User: Which surface of this Burkholderia S1 family peptidase does the 68-residue minibinder cover?

Target: MNMNHSHQRGMVRDYVVPVIKVVREPNGFRSTGFLGTAFNIGSRGVLLTARHVIEGCQDETLAVLYVDSNNEWATHVVQERELCDNVDVAVLKIEGQWSSILECDGEWQGASLHYDCWGYPEDAQFDPGAINRPDLVYTTGYIRRNYSHAIPGVRGTQFFEISEIAGAGCSGAPLIHKTKRLRGAQQTWALVGVYSVERRTEVHVDGMPVVREVPYAIREEAFRNWAPAILGCTIIEESRT

Starting binder: MDFLFDEDGRLREYDEDELRRFLRDIYREFFDDRGDRFRVLLRDEDGDRWRAEFLDDDDRLRIRRRPR

Computed backbone of the complex, before any changes:
């Protein structure tokens, strides 16, 4: 019997994880690069990430990293993956039973909703000198508006414009809204979006060009009813298992 | 009510003790009494970016400027 975190609240590293490329070696796997952030939903080893995090890696072996009971990195190879055709999300599946406090929101959300976001920054993801695990970044802010237009290079048109830039490595990270929801006896929090991209926009202030970065997240509404072939159910149904 | 950020997503002026208390509350909510650390990305009124680190022992908080 293993220590399964499915019945505990857990720490954020138990369900928000880096996505890496690996190569098979005789005694395991070696990392060849960091791609972005993913997070668990439900209990069947299913993770979400942004599609663009993994879409260029069809021939690559992927893995996600968890922190084990010894505070060491634990590598879990992605067994199956599926890209959503029309939204910037993808699913990953790993072996085993897993738990997440994140449950699909299921509601319509808009401006002023507060969120928390956890992800792995591209610049310090593999700095084991400070602690024996990948670096972790927190941002918190609010939805500025619903942005209902295409973004070049990104699938879909249903985004939130949000207030806080988390960094490119946080593509695929969950936007979390704290709630008092229950799934059975376990308290859960609402997944309201997935961190997507940051757009650089040039504006003029008093005749001077100023570059602004504006971050966007994929709305949970955009993907909750997606039913990946590898799951046999919708994302929202999976998040409730 | 988010004291760290104004309506443009920029760091308000802050008391370091208030920031420390906020980060301790975040730690309690997300780390379930397990030891860890995390970074907070902050942006001041001039648009300069800052990185704060919260360590789980004795409320240590390190803040330094991170240019972008």
């Amino acid at each position: 019997m293993n220590m399964n975190h499915s019945h505990q609240r857990g720490m954020v590293r138990d369900y928000v994880v880096p996505v890496i490329k690996v190569v098979r070696e005789p005694n395991g796997f070696r990392s060849t690069g960091f791609l972005g952030t993913a997070f668990n939903i439900g209990s069947r080893g299913v993770l979400l990430t942004a599609r663009h995090v993994i879409e260029g890696c069809q021939d690559e072996t992927l893995a996600v990293l968890y922190v084990d009971s010894n505070n060491e990195w634990a590598t879990h190879v992605v067994q199956e993956r599926e890209l959503c055709d029309n939204v910037d999300v993808a699913v990953l599946k790993i072996e085993g039973q897993w738990s997440s406090i994140l449950e699909c929101d299921g509601e319509w959300q808009g401006a002023s909703l507060h969120y928390d976001c956890w992800g792995y920054p591209e610049d310090a993801q593999f700095d084991p000198g400070a602690i024996n695990r990948p670096d972790l970044v927190y941002t918190t802010g609010y939805i500025r508006r619903n942005y209902s237009h295409a973004i070049p290079g990104v699938r879909g048109t249903q985004f939130f414009e949000i207030s806080e830039i988390a960094g490119a490595g946080c593509s695929g990270a969950p936007l979390i809204h704290k709630t008092k929801r229950l799934r059975g006896a376990q308290q859960t929090w609402a997944l309201v979006g997935v961190y997507s991209v940051e757009r650089r926009t040039e504006v003029h202030v008093d005749g001077m060009p100023v570059v602004r970065e504006v971050p966007y997240a994929i709305r949970e509404e955009a993907f909750r009813n997606w039913a990946p072939a590898i799951l046999g159910c919708t994302i929202i149904e999976e998040s409730r298992t | 009510m988010d004291f760290l950020f104004d309506e443009d997503g920029r760091l308000r002026e802050y008391d370091e003790d208030e920031l420390r208390r906020f980060l301790r509350d975040i730690y309690r909510e997300f780390f379930d009494d397990r030891g860890d650390r995390f970074r907070v990305l902050l942006r001041d009124e001039d648009g300069d970016r800052w990185r704060a680190e919260f360590l789980d022992d004795d409320d240590r908080l390190r803040i330094r400027r991170r240019p972008r």

Model: It covers a stretch of β-strands bearing the target's aromatic W118 and Y138, along with a neighbouring patch around M11, V12 and R13. The binder's third strand pairs with the target's backbone at L136 and Y138, while its first helix and the following loop lay hydrophobic side chains across the surface. All structures and outcomes here are computed predictions, with no experimental measurement behind them.

User: What does D36L/V40E do in the first round?

Model: It is expected to reduce affinity sharply, so the starting design remains the incumbent. The binder's loop residue D36 forms salt bridges with target R13 and R133, and V40, in the third strand, rests on target Y138. The variant has no reliable pose. Losing the salt bridges and pushing a charge against an aromatic ring are both plausible costs.

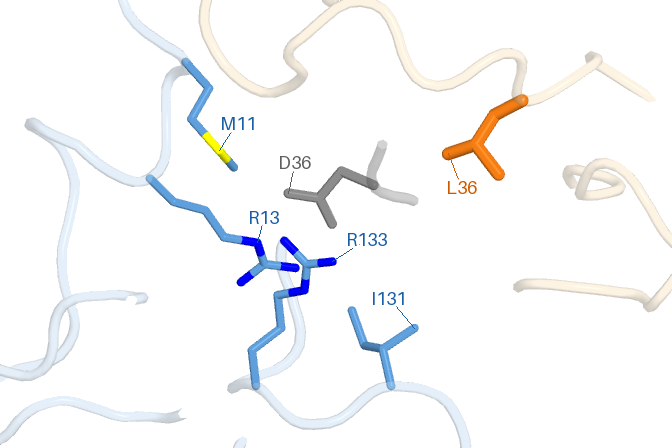
D36L is overlaid on the earlier pose near target M11, R13, I131 and R133, with the old side chain gray, the new one orange and target residues blue. Each close-up shows one of several predicted models, with close polar atoms joined by dashes; the text counts only contacts that most of the models share.

User: How about I26T/R43M?

Model: This pair ranks far worse and is dropped. Binder I26, in the first helix, lies against target W118 and Y138, while third-strand R43 sits near the like-charged target R144. The variant cannot be placed with confidence, but a polar threonine on the aromatic patch may cost more than any relief from repulsion returns.

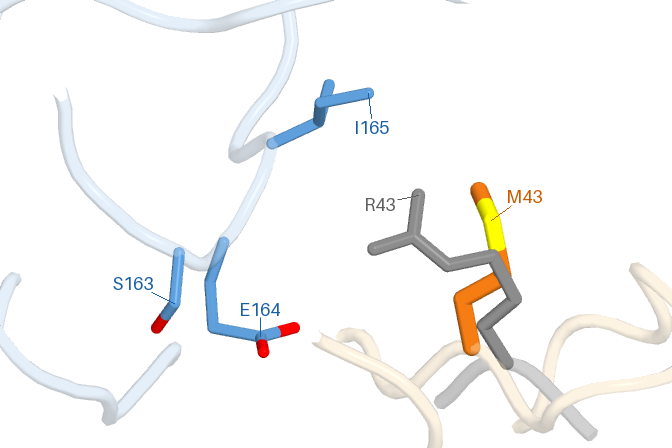
R43M is overlaid on the earlier pose beside target S163, E164 and I165.

User: And F31L/R34L, in the loop after that helix?

Model: Predicted affinity falls steeply, and the incumbent stays. Binder F31 nestles among target M11, V12, W118 and L136, and binder R34 touches M11 and pairs with target D14. No dependable pose emerges with the leucines, which supply neither the broad ring nor the charge. Either loss could matter.

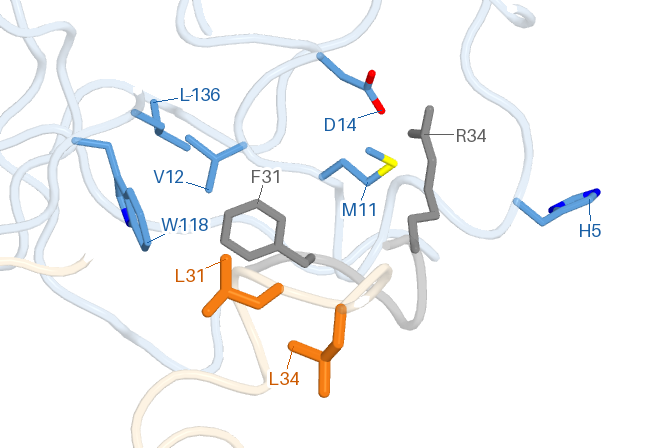
F31L/R34L is shown with target M11, V12, D14, W118 and L136.

User: What happens with R49Q alone?

Model: It ranks about the same and is not kept. In the binder's fourth strand, R49 leans on target I165, whereas glutamine finds no lasting partner. Binder F5 and E7 also lose their contacts with target T140 and Y142, but a like-charge encounter between binder R10 and target R212 disappears. These changes may be minor or may offset each other.

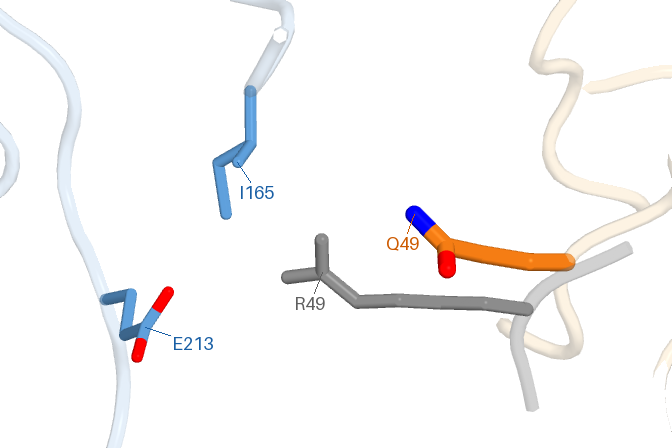
R49Q appears beside target I165 and E213.

User: What about I26V/L41N?

Model: It is predicted to boost binding greatly and becomes the incumbent. Binder V26 retains the contacts with target W118 and Y138. In the third strand, L41 simply rests against target V137, T139 and A166, whereas N41 hydrogen-bonds to T139 and the backbone of A166, and its own backbone pairs with Y138. Binder R51 also gains a salt bridge to target D123. The added hydrogen bonds are a likely explanation, though the round does not separate the substitutions.

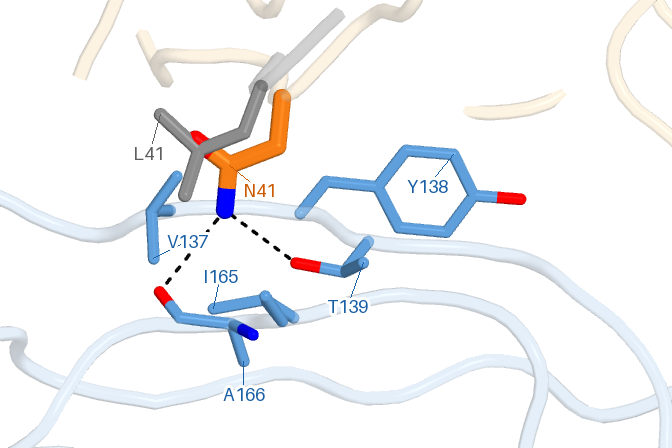
L41N is shown among target V137, Y138, T139, I165 and A166.

User: How does E53L fare on that background?

Model: The variant is expected to be a weaker binder and is set aside. Neither glutamate nor leucine at this fourth-strand position holds a contact with the target, so the interface does not explain the drop.

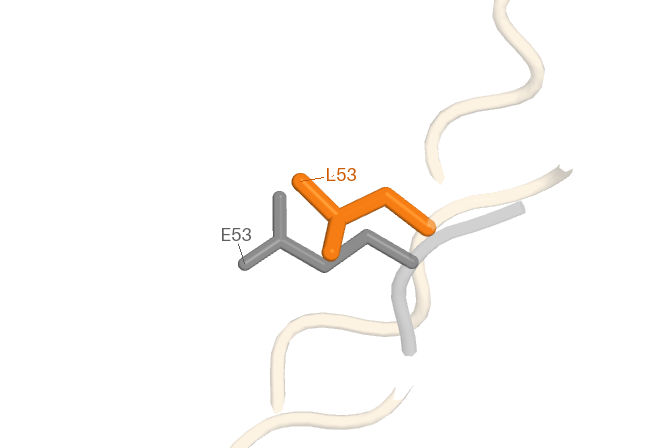
E53L is shown with no target residue close enough to draw.

User: What comes of D8Q/L11F?

Model: It is predicted to diminish binding severely, leaving the incumbent in place. Binder D8, in a loop, has no stable partner, and Q8 only grazes target Y142, R144, S163 and E164. Second-strand position 11 makes no steady contact either way. Binder R43 loses the salt bridge it has by now with target E164, which may contribute but hardly accounts for so large a fall.

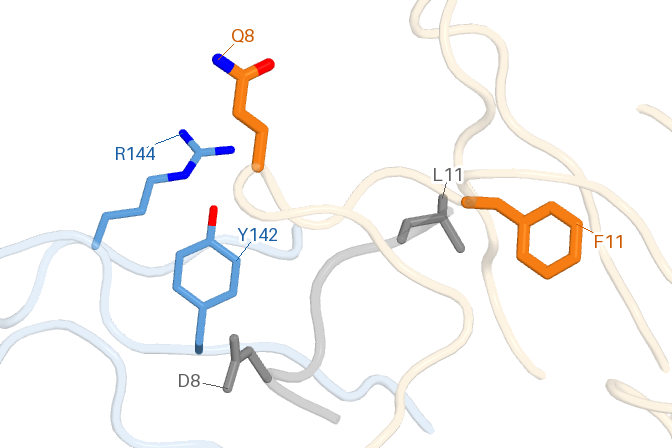
D8Q/L11F is shown near target Y142 and R144, with the old binder overlaid on the new pose.

User: And D6F?

Model: Predicted affinity rises, and the substitution is carried forward. In the binder's first strand, D6 makes no lasting contact, whereas phenylalanine settles against target Y142. This aromatic packing apparently outweighs the loss of binder F22's contact with target Y138 and binder R34's salt bridge to target D14.

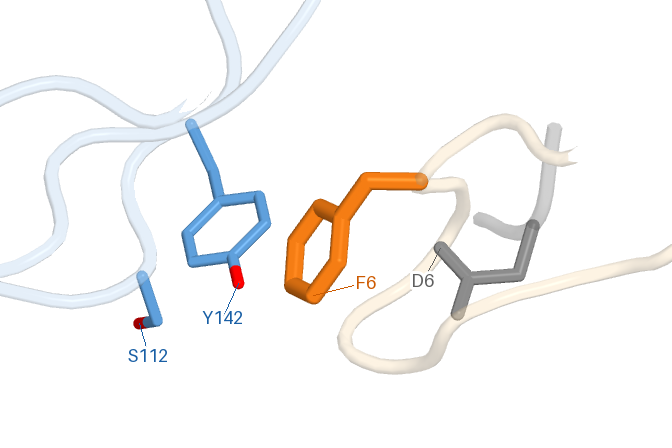
D6F appears with target S112 and Y142.

User: What does R39F/N41S do to the third strand?

Model: Predicted affinity is essentially unchanged, so the incumbent holds. Binder F39 keeps the backbone pairing with target L136 and Y138 but gives up arginine's salt bridges to target D123 and D135, and S41 loses asparagine's hydrogen bonds. The pose shifts, bringing binder F5 and F22 onto target Y138 and binder F6 onto target E164, which perhaps compensates.

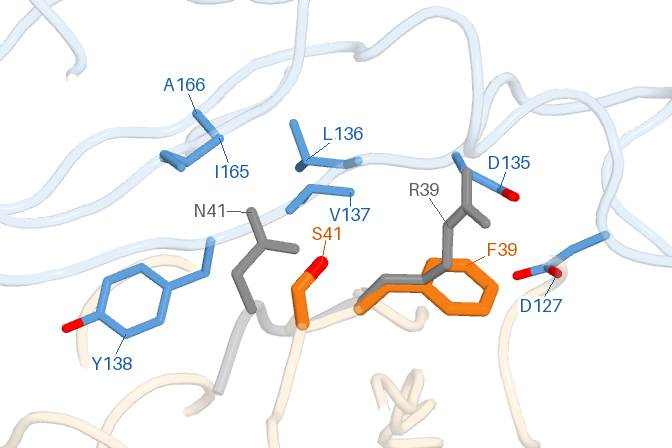
R39F/N41S is shown with target D135, L136, V137, Y138, I165 and A166.

User: How about V40A/E53L?

Model: This pair is expected to enhance affinity and becomes the incumbent. Binder A40 still touches target Y138, and L53 has no steady contact. Since E53L alone ranks worse on an earlier background, the smaller residue at 40 may fit better against the ring. The contacts show no clear gain, however, and salt bridges to target R133 and D123 are lost.

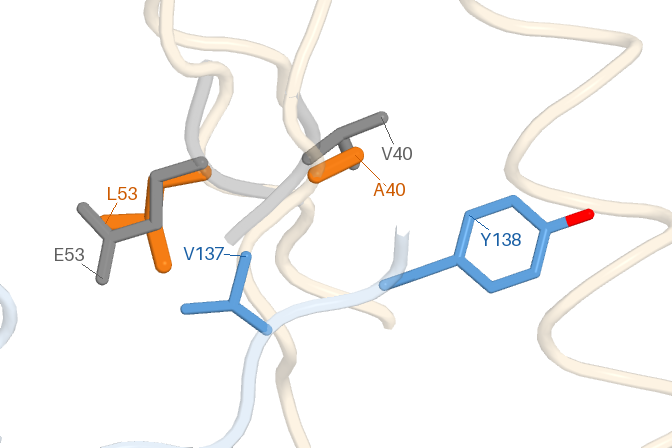
V40A/E53L is shown with target V137 and Y138.

User: And A40L/N41I?

Model: It ranks far worse and is discarded. Binder L40 still meets target Y138, but I41 merely brushes target Y138, I165 and A166, without asparagine's hydrogen bonds. The salt bridges to target R133 and D123 return. Because the serine variant also loses those hydrogen bonds yet holds level, added bulk along the paired strand may be part of the problem.

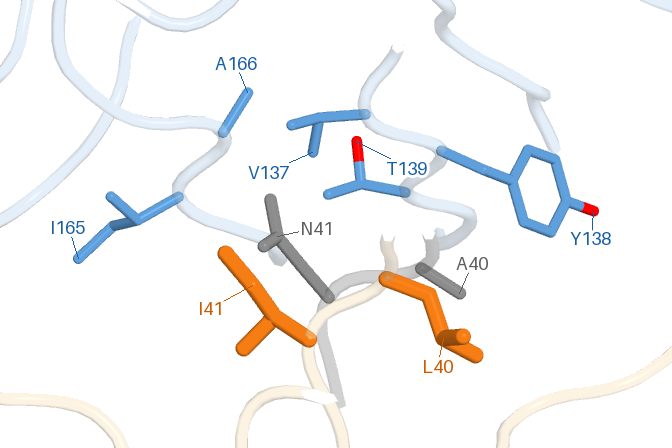
A40L/N41I appears among target V137, Y138, T139, I165 and A166.

User: What is the effect of F30H/F31M?

Model: It is expected to reduce affinity, so both phenylalanines stay. At the end of the binder's first helix, H30 preserves the backbone hydrogen bond to target V12 and the packing with V12, W118 and W189, but loses target D116. Binder M31 leaves target M11, V12 and W118 for R13. Poorer coverage of this hydrophobic patch is a reasonable inference.

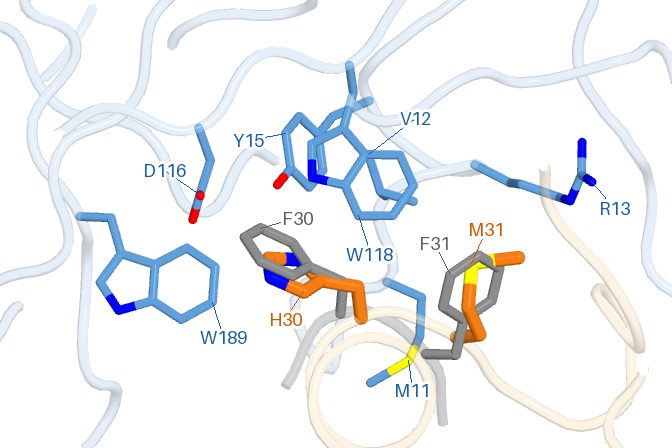
F30H/F31M is shown with target M11, V12, R13, D116, W118 and W189.

User: What about D32R/R49Y?

Model: Predicted affinity falls, and neither substitution is kept. Binder loop residue 32 moves from target M11 to G10. Binder Y49 hydrogen-bonds to target E164 and the backbone of I165, but forfeits the salt bridge that R49 now makes with target E213. The new contacts may be worth less than those they replace.

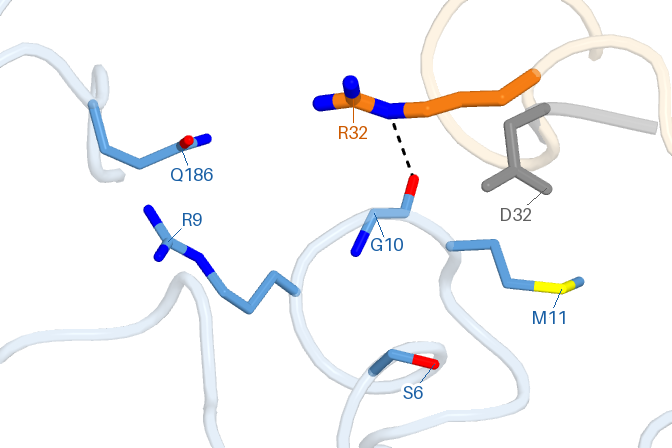
D32R appears near target S6, R9, G10, M11 and Q186.

User: How does F6H/F38L fare?

Model: It is expected to be a much weaker binder, and the incumbent stands. Binder F6 lies against target S112, H114 and Y142, and third-strand F38 against target W118 and Y138. The variant yields no trustworthy pose. A more polar ring at 6 and no ring at 38 could each erode that packing.

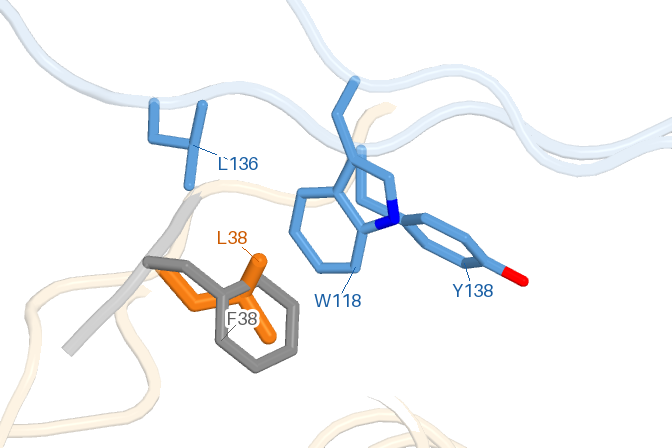
F38L is shown with target W118, L136 and Y138.

User: And F6L/A40V?

Model: This round ranks worse and is not carried forward. Binder L6 keeps target Y142 but no longer reaches S112 or H114. Binder V40 touches target Y138 as alanine does, while binder F22 loses target T140. The result fits a preference for a broad ring at 6 and a small residue at 40, without isolating either.

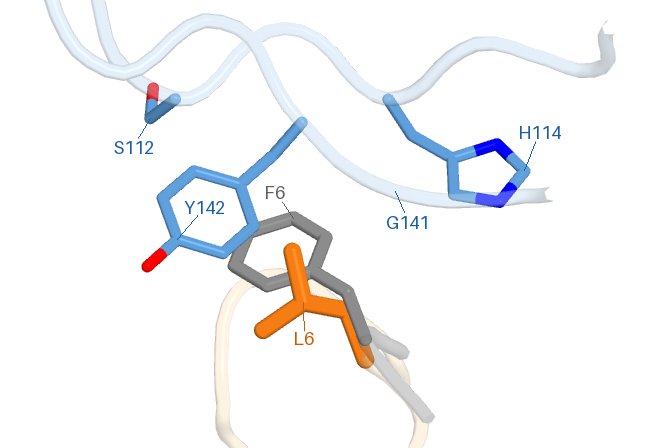
F6L appears beside target S112, H114, G141 and Y142.

User: What does D2N/E7R do?

Model: It is predicted to boost binding and becomes the incumbent. Neither position, in the binder's opening loop and first strand, holds a target contact before or after. The binder becomes less negative, which might matter at longer range, but direct contacts offer no explanation.

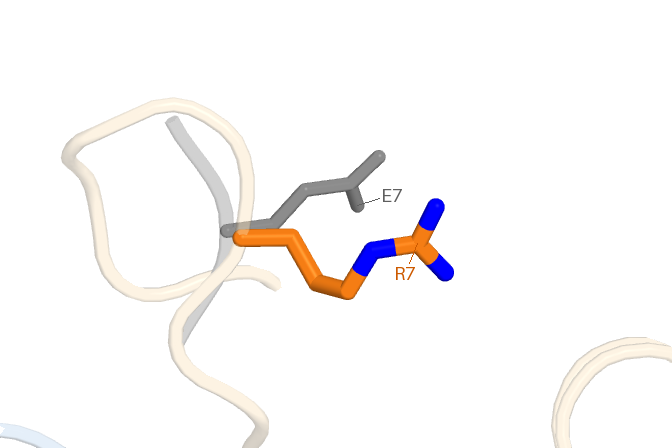
E7R is shown with no target residue near enough to draw.

User: How about E29S/R43V?

Model: The ranking hardly moves, and the incumbent is retained. In the binder's first helix, S29 replaces a salt bridge to target K178 with a hydrogen bond. Binder V43 only skims target E164, where arginine forms a salt bridge. Neither charge pair seems essential.

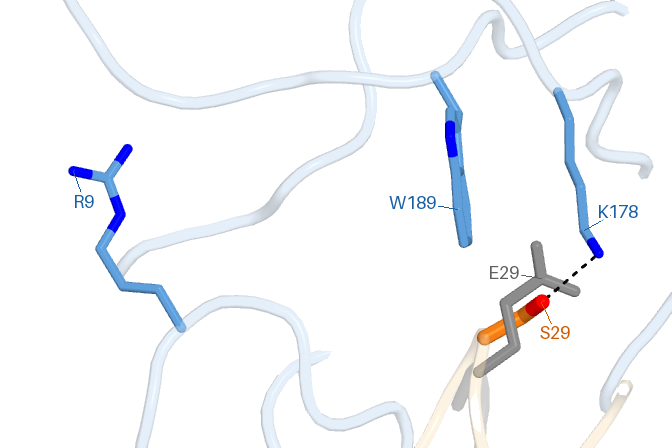
E29S is shown with target R9, K178 and W189.

User: Which design is best overall?

Model: The one carrying D2N/D6F/E7R/I26V/V40A/L41N/E53L, which ranks far better than the start and has a confidently predicted interface.

Its sequence is: MNFLFFRDGRLREYDEDELRRFLRDVYREFFDDRGDRFRANLRDEDGDRWRALFLDDDDRLRIRRRPR

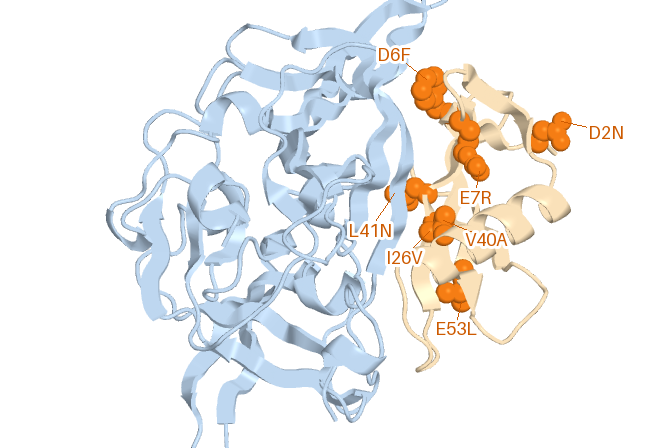
The whole complex shows the target in pale blue and the binder in pale orange, with side chains that differ from the start as orange spheres.

User: So what does this target want from a binder?

Model: The predictions favor a paired strand flanked by hydrophobic packing. The backbones of binder residues 39 and 41 hydrogen-bond to the target strand carrying L136 and Y138. A small alanine seems to suit binder position 40, and asparagine at 41 reaches target T139 and the backbone of A166. Around that strand, binder V26 and F38 cover target W118 and Y138, binder F30 and F31 cover the patch around target V12, and phenylalanine at 6 extends the interface to target Y142, the only gain isolated by a single substitution.

The predictions disfavor variants that replace those phenylalanines with smaller or more polar residues, put threonine at 26, add bulk at 40 and 41, or combine a charge at 40 with the loss of D36, although all of that evidence comes from paired substitutions. The salt bridges from binder positions 29, 39 and 43 appear more negotiable than the aromatic packing.